# Side chains at the interface of a nanobody and a YqcC-like protein

The target was a bacterial YqcC-like domain-containing protein.

Target sequence: MTAENIHQEIREHLLQLEAELQVQKLWSAVAPDPKALESTTPFMYDTLKLHEWLQWVFIPRLRAVIDAKGSLPHQSHVYPLADHEWQQRTDFDKQQLLRLLNRIDATLNGCEMTPASTPDTKH

Starting nanobody sequence: EVQLVESGGGLVQPGGSLRLSCAASGFTFSDYSMSWVRQAPGKGLEWIGVILPGGLAFYNPSLKSLVTISRDNSKNTLYLQMNSLRAEDTATYYCARAQYDYDMGIPIYMDIWGQGTTVTVSS

This is the structural model for those sequences.
């Protein structure tokens, strides 16, 4: 699969993810406090809920990489994070969101066809 | 020199439990996410999970009922607790220091790996 094909596939997944967040009423017109977006904690889990991180960080930053024809990340574990964060949530239907996040992870993890790292990599 | 050294592997009977340890040195352990990855004989790498600096842990959903990741920052030690072990869990288990791309806000990838400890689940 070419880099352009992977970019197009991710772009399509992000459109579907945005649409599903809207369907589930997890998409907001009001941005988080700018200070919350300055977090250096992974996934900004100290300042953002997962759906806020998806809307205001994940989707726009990944789109920016694609629009710039840049290198996409080759490791992604957003589906495991969502499975964890939403395991007790019953206030929305999470199943399609989880499927979309799993597909995004699978596409990103497969685009380099390289495992996370080999155990005997040396410098 | 950054080092990660796993220990606690060995032979265990099916249904048994085992706790693996990973001793870290050469960096500020409490500032980093830490991950466990395994490789069964003849198979590719399988990501188990990650624990973030603040203590949030999340897992490969296929394994989450069998494993718990914890850390003791005062001892610079990462742990993997495994329960109800099966023959399929026979593998070499690696700890790894995880990185997060703050500019993209997306990937967890492993930059430094230990040498691994072998777990064999057999009667």

All structures and binding effects described here were computed, not measured.

## CDR2 and the surface around target Y45 and P80

The first mutant carried L56→H in the nanobody's CDR2 loop, where the leucine lay against the ring of target Y45. Predicted affinity fell sharply, and the starting design remained the parent sequence, the one on which further mutants were built. The mutant could not be placed reliably on the target, so its contacts were unknown. Histidine is flatter and more polar than leucine, and may have made a poorer hydrophobic partner for the tyrosine.

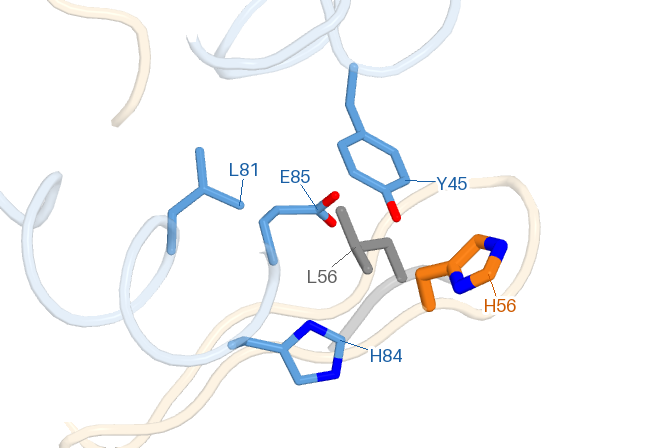
L56→H near target Y45, L81, H84 and E85, with the old side chain in gray, the new one in orange and target residues in blue. In every panel, a dashed line is a polar contact in that particular model; only those that persist from model to model count as bonds in the text.

F58→G removed a nearby binder side chain, an aromatic ring that touched target F43, P80, L81 and H84. This mutant ranked far lower than the parent sequence and gave no trustworthy model of the complex. The phenylalanine had bridged two stretches of the target that are distant in sequence. Glycine probably left that largely nonpolar patch uncovered, and may also have loosened the binder's backbone.

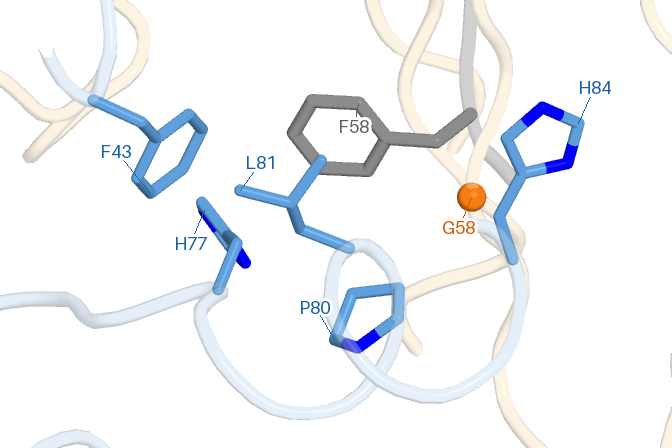
F58→G in the binder, shown with target F43, H77, P80, L81 and H84.

## CDR3 and the target's T40 to F43 loop

Y102→K + I108→Y changed two CDR3 positions together. Binder Y102 rested on target T40 and hydrogen-bonded to its backbone, while its own backbone bonded to target R61. Binder I108 touched target F43. The pair lowered predicted affinity and was dropped. With no dependable structure and two simultaneous changes, the loss could not be assigned to either substitution.

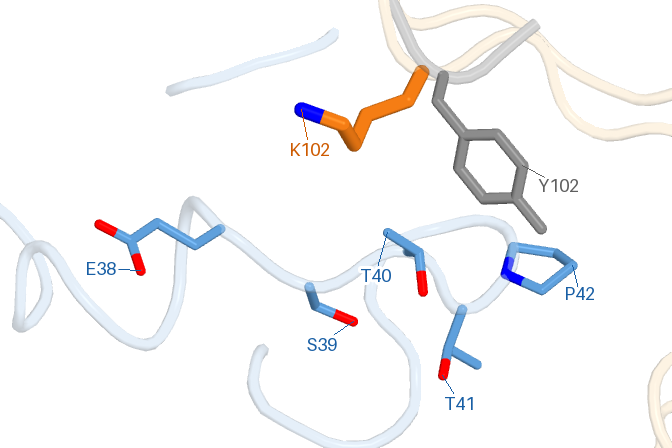
Y102→K beside target E38, S39, T40, T41 and P42.

## CDR2 positions 56 and 59

L56→D put an acidic side chain in place of the leucine that leaned on target Y45. The result was a steep fall in predicted affinity. How this mutant would sit on the target was uncertain, but a carboxylate is costly to pull out of water and offers an aromatic ring little nonpolar surface. Repulsion from nearby target E85 might have added to the penalty.

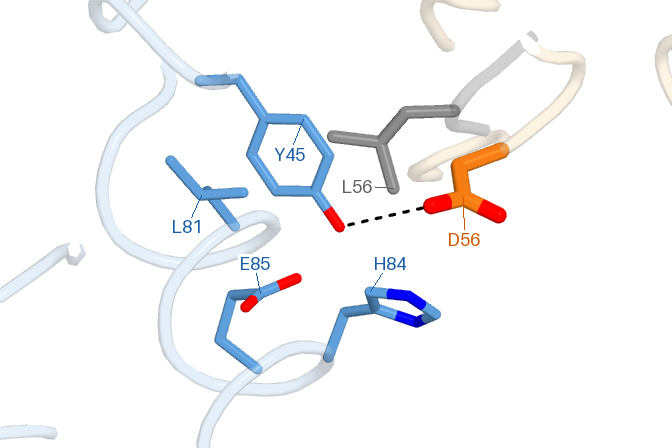
L56→D with target Y45, L81, H84 and E85.

L56→I exchanged the same leucine, still the partner of target Y45, for its isomer. It ranked far lower as well, and its bound position could not be established. Polarity could not explain this loss, since isoleucine is similarly hydrophobic. It does branch closer to the backbone, and this particular parent sequence may have had little tolerance for a change in shape.

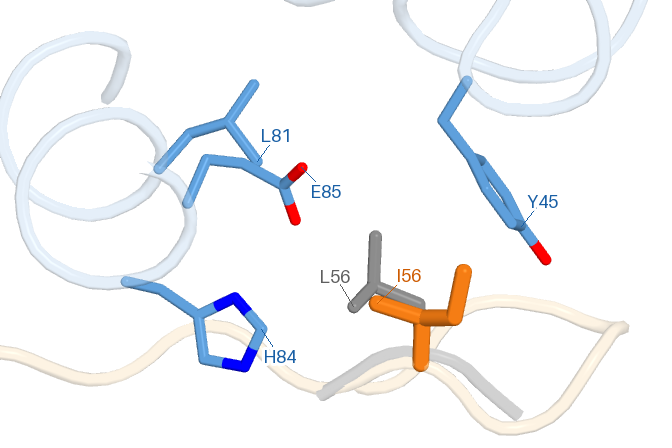
L56→I laid onto the parent sequence's pose, with target Y45, L81, H84 and E85.

Further along CDR2, Y59→V replaced a tyrosine that only grazed target P80. Predicted affinity dropped heavily, leaving the parent sequence unchanged. No reliable complex emerged, and so faint an original contact did not explain the loss. One possibility is that the tyrosine supported the nanobody's own structure next to binder F58.

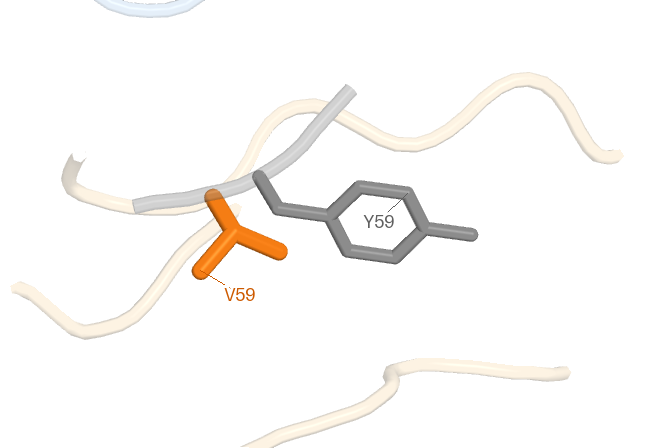
Y59→V, with no target residue close enough to be drawn.

## CDR3 along target R61, H74 and Q75

Y109→D swapped a CDR3 tyrosine that lay against target Q75 for a short, charged side chain. Predicted affinity rose, and the mutant became the parent sequence. The aspartate contacted target H74 instead. Elsewhere, binder P53 came to rest on target P42, and binder Y102 lost its hydrogen bond to the backbone of target T40. Histidine and glutamine can both donate hydrogen bonds, so this polar loop may have suited a small acceptor better than a bulky ring.

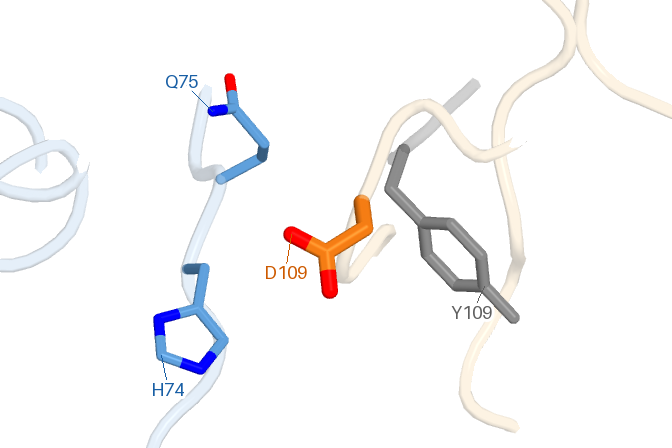
Y109→D next to target H74 and Q75.

On that background came Y102→K + D103→V. Binder Y102 still touched target T40, and binder D103 used its backbone to hydrogen-bond with target R61. This mutant ranked far higher, and both substitutions were carried forward. The lysine only brushed target R61, the valine kept the backbone bond, and the contact between binder P53 and target P42 disappeared.

These contacts did not account for so large a gain. The pair made the loop more positive and may have altered its preferred shape. Y102→K had now appeared in both a lower-ranking and a higher-ranking mutant, but never alone, so its own contribution was unknown.

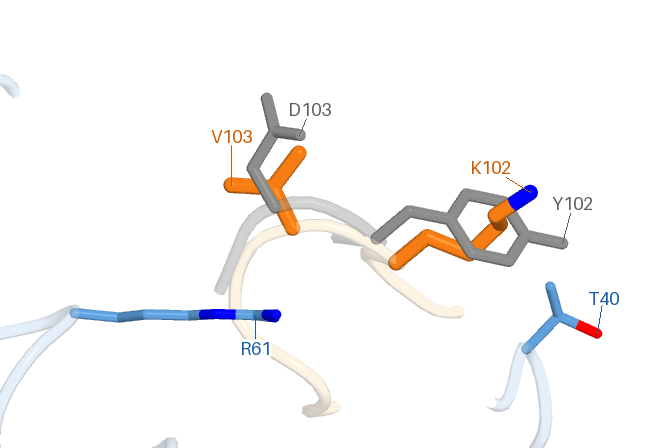
Y102→K + D103→V with target T40 and R61.

Next was I108→T. In the current parent sequence, the isoleucine made only glancing contact with target P73, H74 and Q75. A large rise in predicted affinity followed, and this mutant took over as the parent sequence. The threonine formed a hydrogen bond to the backbone of target Q75. Other contacts appeared too: binder L52 met target F43, binder P53 returned to target P42, and binder Y100 bonded to the backbone of target T40.

Threonine branches as isoleucine does, but is smaller and carries a hydroxyl. It probably turned a loose nonpolar contact into a specific polar one, which may have helped both binder loops settle against the target.

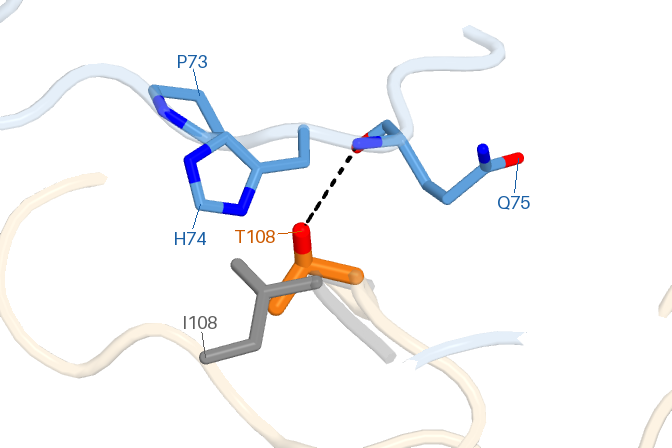
I108→T alongside target P73, H74 and Q75.

## Nonpolar patches around target Y45 and L62

L52→V + D111→S combined a CDR2 substitution with one in CDR3. Binder L52 reached target P42, F43 and Y45, whereas binder D111 just skimmed target A116. The mutant ranked far lower and was set aside. The valine touched only P42, the serine had no consistent partner, and binder D109 lost the hydrogen bonds it had by then formed with the side chain and backbone of target H74. Valine's shorter reach toward the two aromatic rings was a plausible cause, but so was a disturbance of CDR3 by the serine, and the pair could not separate them.

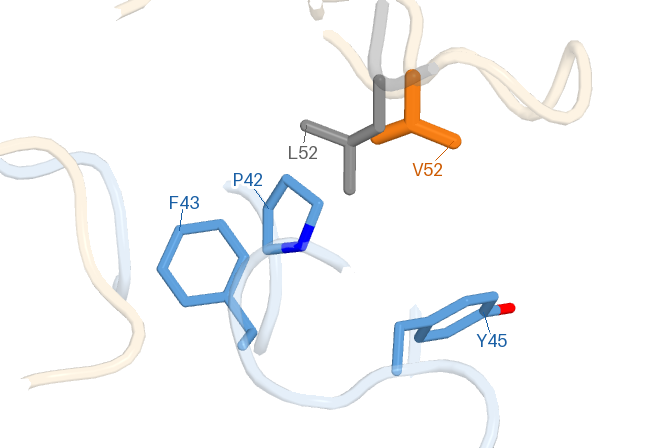
L52→V facing target P42, F43 and Y45.

M104→L altered a CDR3 methionine that nestled among target F58, R61, L62 and P73. Predicted affinity was essentially unchanged, and the parent sequence kept its methionine. Leucine retained the contacts with R61, L62 and P73 but missed target F58, while binder I106 lost touch with P73. The patch seemed to accept either hydrophobic side chain without needing methionine's full length.

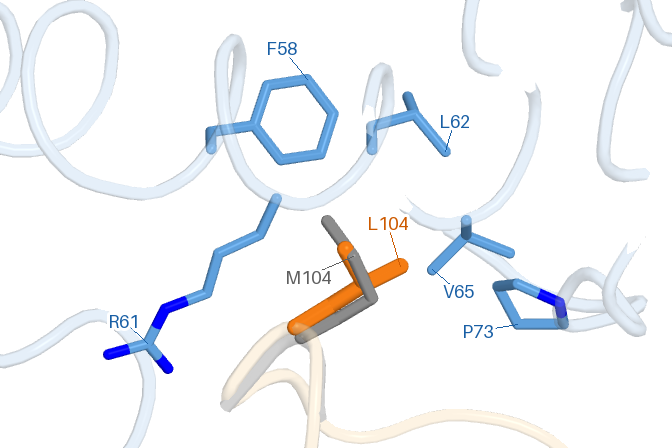
M104→L among target F58, R61, L62, V65 and P73.

L56→I was then tried in the parent sequence with the revised CDR3, where the leucine still lay against target Y45. This time the mutant ranked about level with the parent sequence, and leucine was retained. Isoleucine made the same contact with Y45. The revised CDR3 may have held the complex well enough to absorb a small change of shape that had been very costly before. A substitution's effect can depend on the rest of the binder.

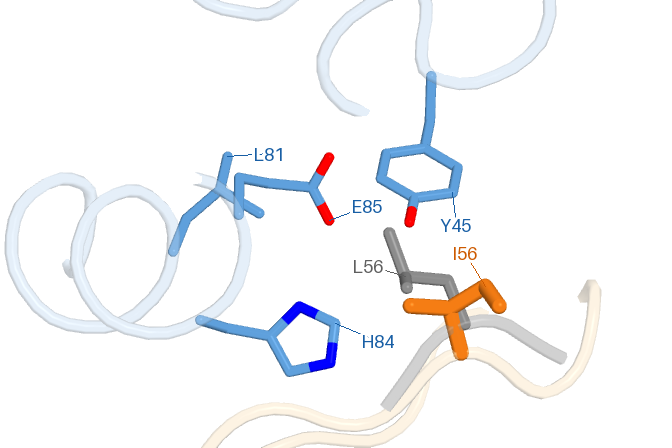
L56→I beside target Y45, L81, H84 and E85.

## The binder residues surrounding target F43

G105→M added a side chain to a CDR3 position whose backbone hydrogen-bonded to the backbone of target F43. Predicted affinity held roughly steady, so glycine stayed. The methionine preserved that bond and reached target T40 and M44. Binder I106 gained a contact with target S76, while binder P53 lost its contact with target P42. There appeared to be room for a side chain, but the cost of ordering a flexible methionine may have offset the extra packing.

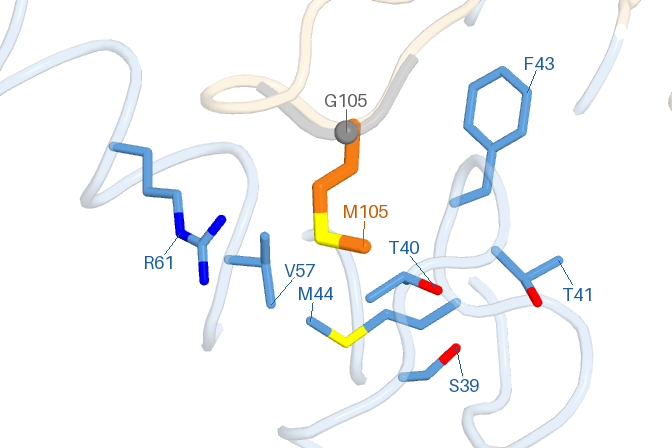
G105→M with nearby target residues including T40, F43, M44 and R61.

F58→N placed a small amide in CDR2, where the binder's phenylalanine now contacted target F43, H77, P80, L81 and H84. The mutant ranked far below the parent sequence, and its placement on the target was too uncertain to read contacts from. Like glycine earlier, asparagine probably could not replace the ring's broad nonpolar surface. This position was sensitive both before and after the changes to CDR3.

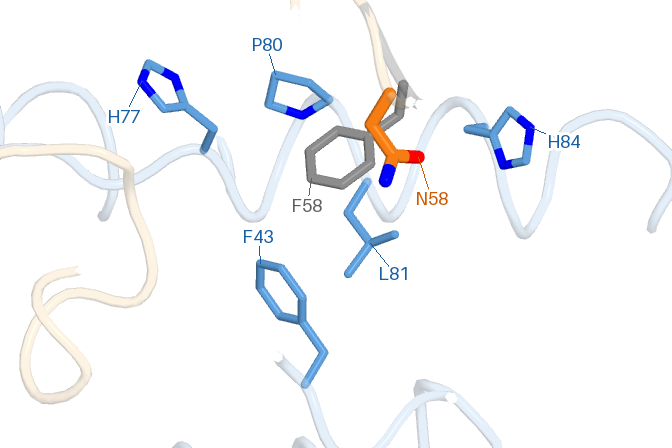
Binder F58→N laid onto the parent sequence's pose, with target F43, H77, P80, L81 and H84.

Y100→P replaced a CDR3 tyrosine that rested on target P42 and hydrogen-bonded to the backbone of target T40. Predicted affinity fell a long way, and the tyrosine was kept. Proline made no lasting contact with the target. Binder L52 and G105 both lost their hold on target F43, and binder I106 left target P73. New contacts, from binder V103 to target V65 and P73 and from framework Y94 to target P119, did not compensate. Besides removing the ring and hydroxyl, proline restricts the backbone and may have shifted the whole loop.

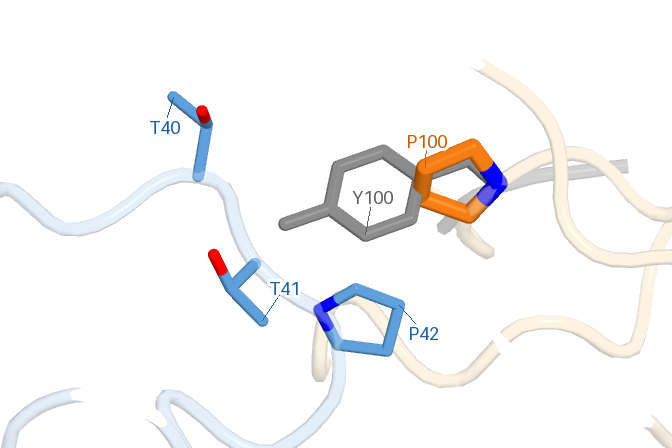
Y100→P near target T40, T41 and P42.

## The interface as a whole

The best design carried Y102→K + D103→V + I108→T + Y109→D, all in CDR3. It ranked far higher than the starting design, and its interface was predicted with confidence.

Final nanobody sequence: EVQLVESGGGLVQPGGSLRLSCAASGFTFSDYSMSWVRQAPGKGLEWIGVILPGGLAFYNPSLKSLVTISRDNSKNTLYLQMNSLRAEDTATYYCARAQYDKVMGIPTDMDIWGQGTTVTVSS

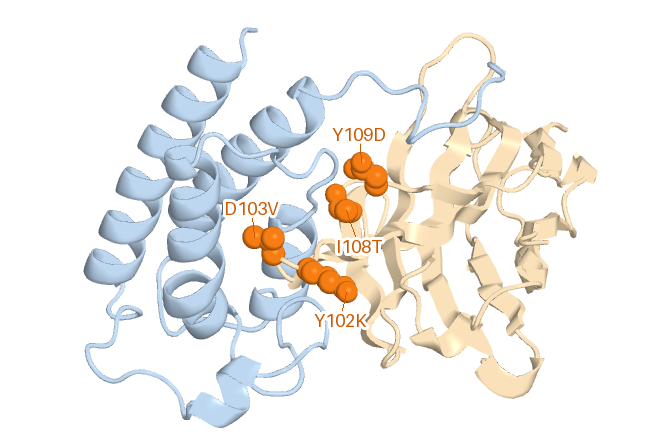
The whole final complex, with the target in pale blue, the binder in pale orange and the side chains that differ from the start as orange spheres.

The predictions favored hydrophobic cover for target P42, F43 and Y45 and the helical surface around target P80. On the binder, that meant aromatic rings at 58 and 100 and leucine at 56, with isoleucine tolerated there only after CDR3 had changed. Leucine's reach probably mattered at 52 as well, while either methionine or leucine served at 104. Binder W47, P61, I106 and P107 added nonpolar contacts in the model, and binder K64 formed a salt bridge with target D83, though none of these was varied.

Along target H74 and Q75, the predictions preferred small hydrogen-bonding side chains, threonine at binder 108 and aspartate at 109. Binder K102 and V103 were favored as a pair, and the backbones of positions 103 and 105 bonded to target R61 and F43, respectively. The changes to avoid, judging by predicted affinity, were polar or charged residues at binder 56, loss of the ring at 58, valine at 59, proline at 100, and the combinations L52→V + D111→S and Y102→K + I108→Y.